Student: The target is a 4'-phosphopantetheinyl transferase domain-containing protein from Alphaproteobacteria, possibly just one domain: MYTLKYTTESPETMALLQKFCPEEGENISLKKSKRPSLSFRRAVVLALVRRLLIEEFHITLDQVSRVLIHREASGAPYLILPETSSLPSNFHISISHTGPWVAFILSDLKNPTTIDIEDSQKQRAFTEIASSIFSEQEQNYVERYGALGFYYLWGAKESLAKWYKQDLPFALGIDLKDQLPSPSQNSRCFIEYNHQKFLLTFLVNDTVLITTCKEQGK

The starting design is a 64-residue minibinder: MDIADIDPADVTPLPPDAELPPEAVLVAKDPSGEIRLYFDLDDPRYFYLLDADGRIYRVRRRPR

Where does it sit?

Tutor: Against target helices bearing hydrophobic I129, I133, W154, L168, P169 and L172, with charged R35, K122, R124 and D167 on loops. All structures and outcomes here are computed predictions, not measurements.

Student: What happens with L26I+P44N+R64L?

Tutor: This candidate ranks far lower than the start. L26 originally rests on target P169, and P44 on target A125 and E128, while R64 has no steady partner. The mutant cannot be placed reliably, so its contacts are unknown.

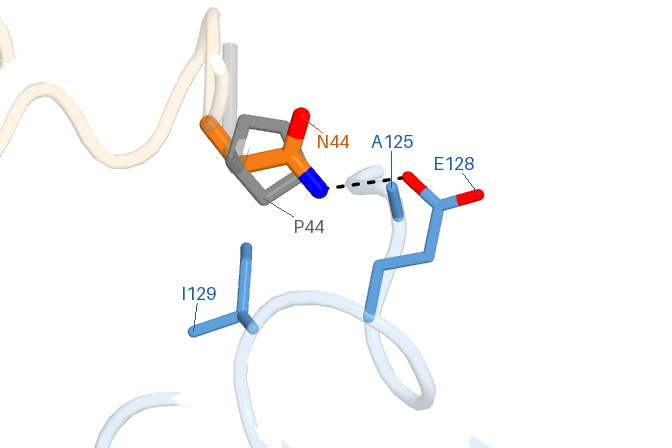
P44N near target A125, E128 and I129, with the old side chain gray, the new orange and target residues blue. The close-ups each come from a single predicted structure, whose polar contacts are dashed; the text follows the consensus of the predictions, so the two can differ.

Student: And E23D+L26R+F39Y?

Tutor: The modelled interface deteriorates sharply, leaving no dependable pose. The mutations shorten E23, which forms salt bridges with target R35 and R124, put charge beside target P169, and add a hydroxyl where F39 meets target I129, S132 and I133. Any could be responsible.

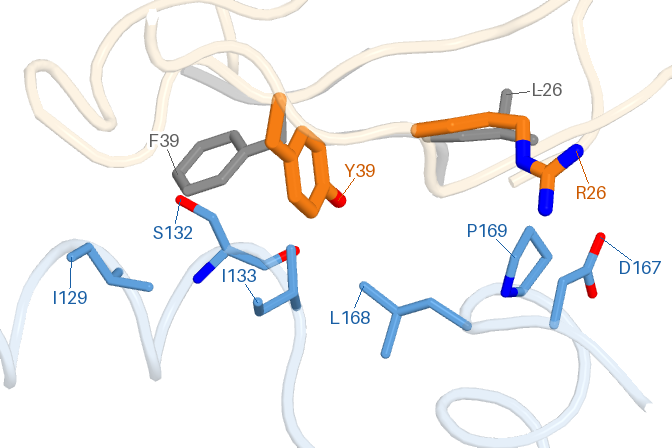
L26R+F39Y with target I129, S132, I133 and P169.

Student: What about V25R+P44I+R64I?

Tutor: It is predicted to bind much worse. V25, on the binder's second strand, lies against target L168. Arginine may suit that greasy neighbor poorly, but the new placement is uncertain and P44 changes too.

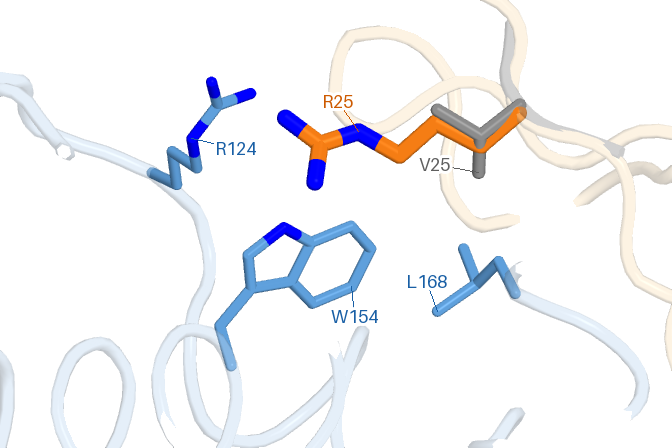
V25R with target R124, W154 and L168.

Student: What does K29L do alone?

Tutor: It underperforms the start in silico. K29, also on the second strand, makes a salt bridge with target D167. Leucine cannot, which may explain why no clear pose emerges.

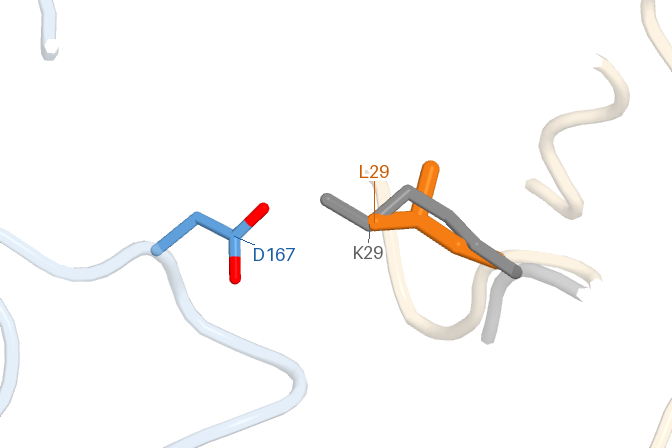
K29L beside target D167.

Student: And F39L?

Tutor: The modelled interface improves, making this the best design so far. On the third strand, leucine keeps phenylalanine's contact with target I129 but gives up S132 and I133. Binder V27 now reaches target I133, so the smaller side chain may let its neighbor settle closer.

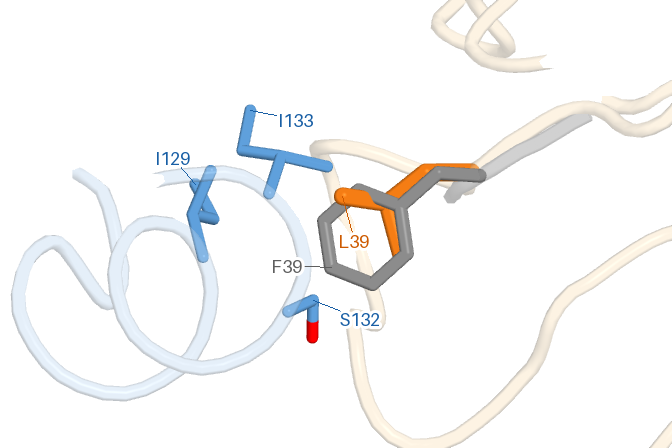
F39L with target I129, S132 and I133.

Student: With F39L kept, how does E23Q+V25Y+L41I fare?

Tutor: It ranks far lower, with its position unresolved. Glutamine removes E23's charge, tyrosine adds bulk where V25 meets target W154 and L168, and isoleucine reshapes loop residue L41, which nestles against target R124, I129 and W154. Their effects cannot be separated.

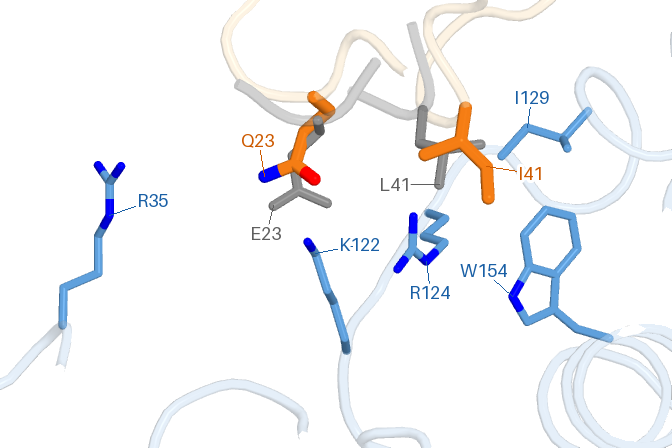
E23Q+L41I with target R35, R124, I129 and W154.

Student: What about E23N+L26V+F47I?

Tutor: That is predicted to be very damaging. Asparagine cannot replace E23's salt bridges, and valine has less reach than L26 toward target P169, while F47 only grazes target S132. Without a trustworthy pose, these are just suspects.

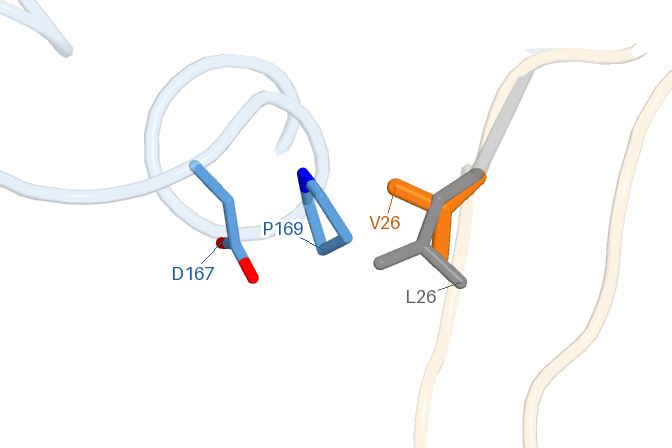
L26V with target D167 and P169.

Student: And E23W by itself?

Tutor: It underperforms badly in silico and has no settled placement. A bulky neutral ring replaces the loop carboxylate paired with target R35 and R124, suggesting that those arginines favor an acidic partner.

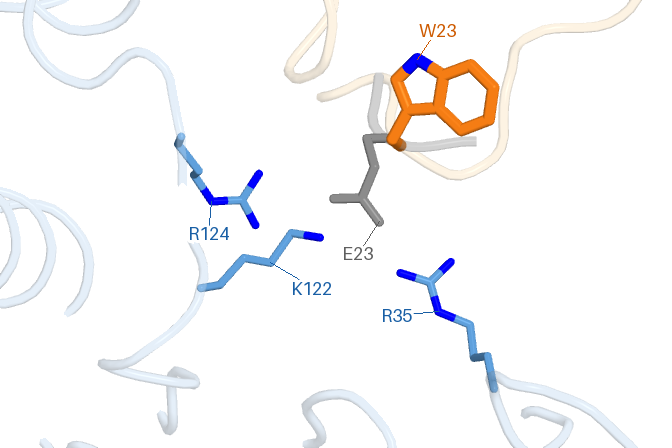
E23W with target R35, K122 and R124.

Student: How does D42T+P44D+F47W do?

Tutor: Predicted binding is much worse, and the new contacts are unclear. D42 previously brushes target K122 and R124, while P44 rests on target A125, E128 and I129. Replacing proline with aspartate could loosen the loop and repel E128, though the other mutations may matter.

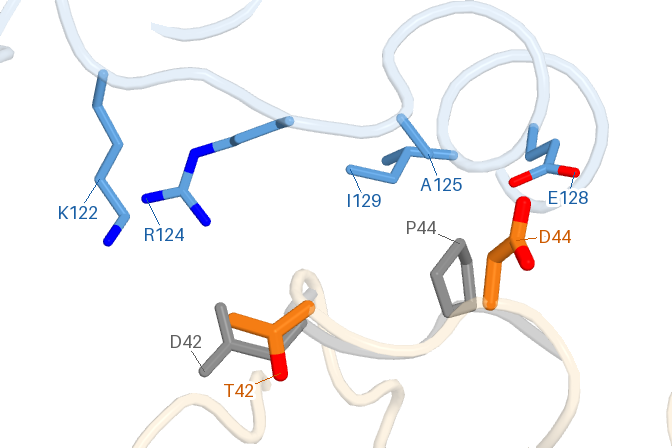
D42T+P44D with target K122, R124, A125, E128 and I129.

Student: What about M1Q?

Tutor: It ranks far lower and yields no reliable pose. M1, at the binder's tip, has no lasting contact with the target, so the contacts do not explain this.

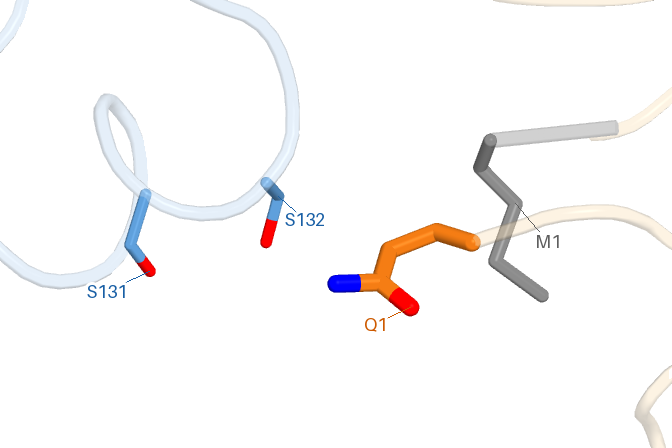
M1Q with target S131 and S132.

Student: And K29L, now alongside F39L?

Tutor: Here it is predicted to be severely damaging. Leucine again removes the charge that pairs with target D167, and placement becomes uncertain. Both backgrounds point to that salt bridge being useful.

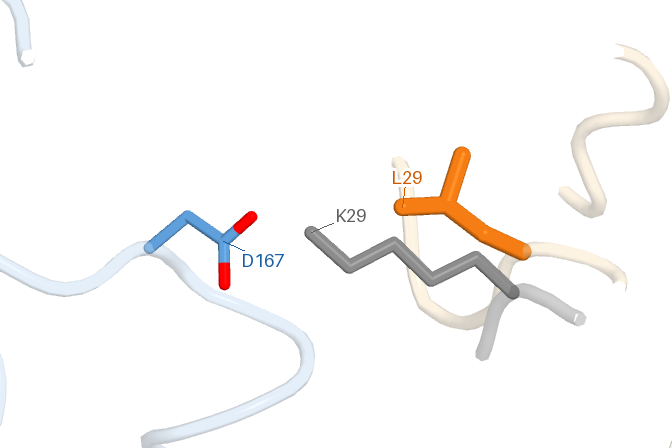
K29L beside target D167.

Student: What comes of L41Y+P44A+R61F?

Tutor: The modelled interface deteriorates greatly, with no credible arrangement. Loop residue R61 hydrogen-bonds to target S131 and S132, which phenylalanine's side chain cannot do. Tyrosine might also crowd L41's niche, and alanine offers less surface than P44.

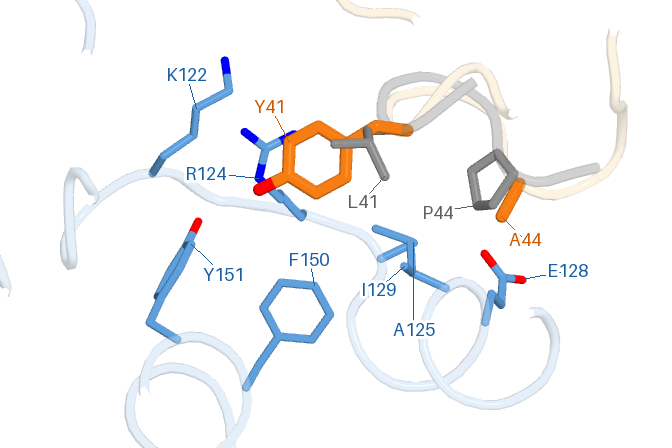
L41Y+P44A with target R124, A125, E128 and I129.

Student: And V27T+K29P+R61H?

Tutor: This candidate is predicted to bind far worse, and its pose is doubtful. Threonine brings polarity where V27 meets target I133 and L172. Proline removes K29's charge and may distort the strand, while histidine may fall short of R61's serine partners.

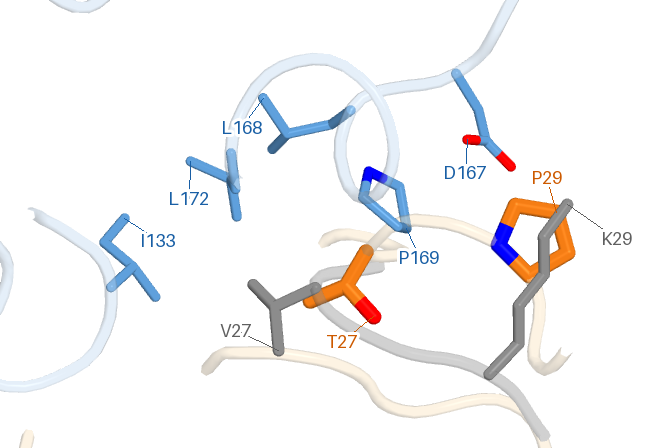
V27T+K29P with target I133, D167 and L172.

Student: What does D42G do?

Tutor: It ranks far lower, without a convincing pose. D42's light contact with target K122 and R124 hardly explains that. Losing negative charge near them, or making the loop floppier, could contribute.

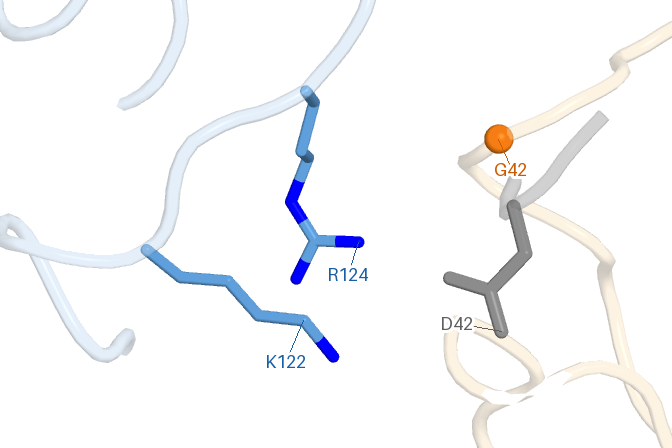
D42G with target K122 and R124.

Student: How about E23D+K29E+L41F?

Tutor: In silico, it underperforms heavily. The new geometry is undetermined, but aspartate shortens E23's reach toward the target arginines, glutamate puts like charge by target D167, and phenylalanine may overfill L41's place against target I129 and W154.

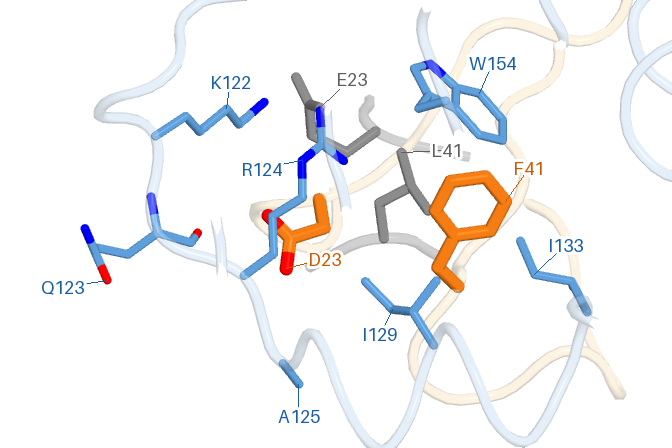
E23D+L41F with target R124, I129 and W154.

Student: And E23A+A28P+F47Q?

Tutor: The combination is predicted to be highly damaging, and no firm placement results. Alanine forfeits E23's salt bridges. A28 only skims target P169, but proline could disrupt its strand, and F47Q may affect the fourth strand.

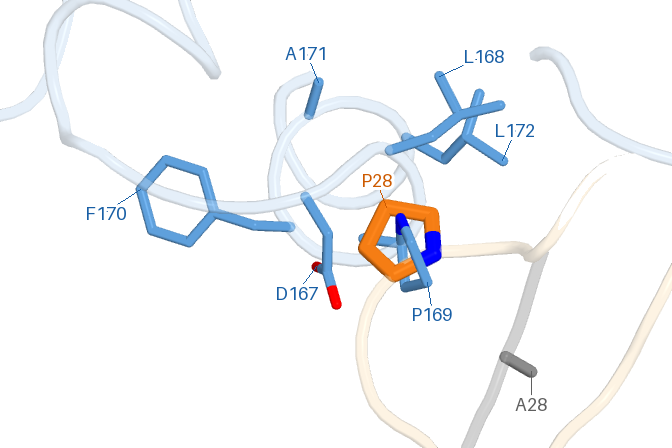
A28P with target D167, L168, P169 and L172.

Student: What about M1V+I35V+I56L?

Tutor: It ranks higher and becomes the best design so far. Unlike methionine, V1 lightly brushes target S132. Binder positions 35, in a loop, and 56, on the fifth strand, have no steady target contact before or after. The contacts explain little; internal packing might contribute.

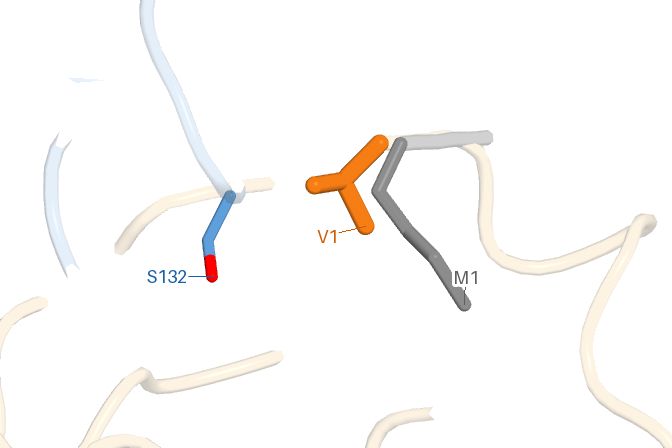
M1V beside target S132.

Student: Building on that, how does D2R+P22E+V25A fare?

Tutor: It is predicted to bind better and is kept. Where P22 scarcely reaches target R35, E22 lies against it and forms a salt bridge. A25 trades valine's contact with target L168 for W154, and position 2 still lacks a steady partner. Elsewhere, L26 gains contact with target D167, and D42 forms salt bridges with target K122 and R124. Better charge pairing is a plausible reason, though no mutation is isolated.

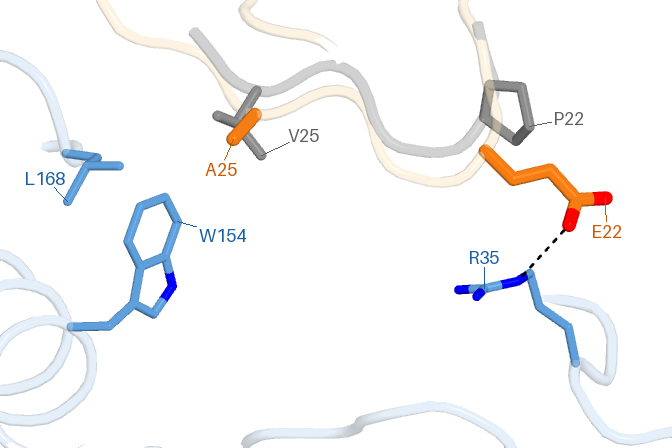
P22E+V25A with target R35, W154 and L168.

Student: Which design is best overall?

Tutor: The one carrying M1V+D2R+P22E+V25A+I35V+F39L+I56L, which ranks far higher than the start and has a confidently predicted interface: VRIADIDPADVTPLPPDAELPEEAALVAKDPSGEVRLYLDLDDPRYFYLLDADGRLYRVRRRPR

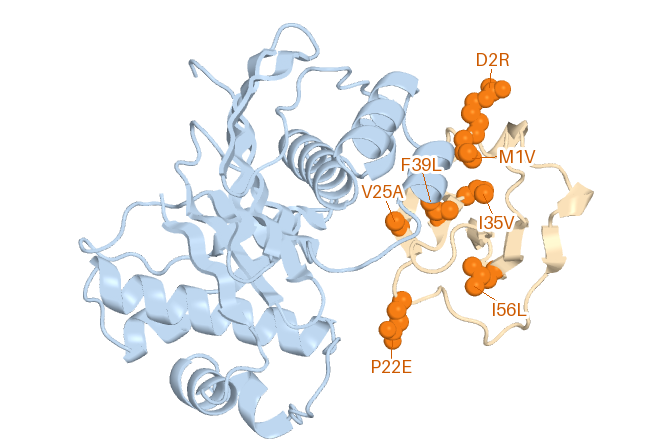
The final complex, with the target pale blue, the binder pale orange and side chains differing from the start as orange spheres.

Student: What does this target want from a binder?

Tutor: The predictions favor compact hydrophobic side chains flanked by matching charges. Binder A25, L26, V27, L39 and L41 cover the patch around target I129, I133, W154, P169 and L172, with P44 alongside. Acidic E22, E23 and D42 face the basic target residues R35, K122 and R124, while K29 pairs with target D167 and R61 hydrogen-bonds to target S131 and S132.

Single mutations support leucine over phenylalanine at binder position 39 and argue against removing the charges at 23, 29 or 42. The predictions also disfavor bulky residues at 25, aromatics at 41, proline in the second strand and replacing P44, although that evidence comes only from combined mutations.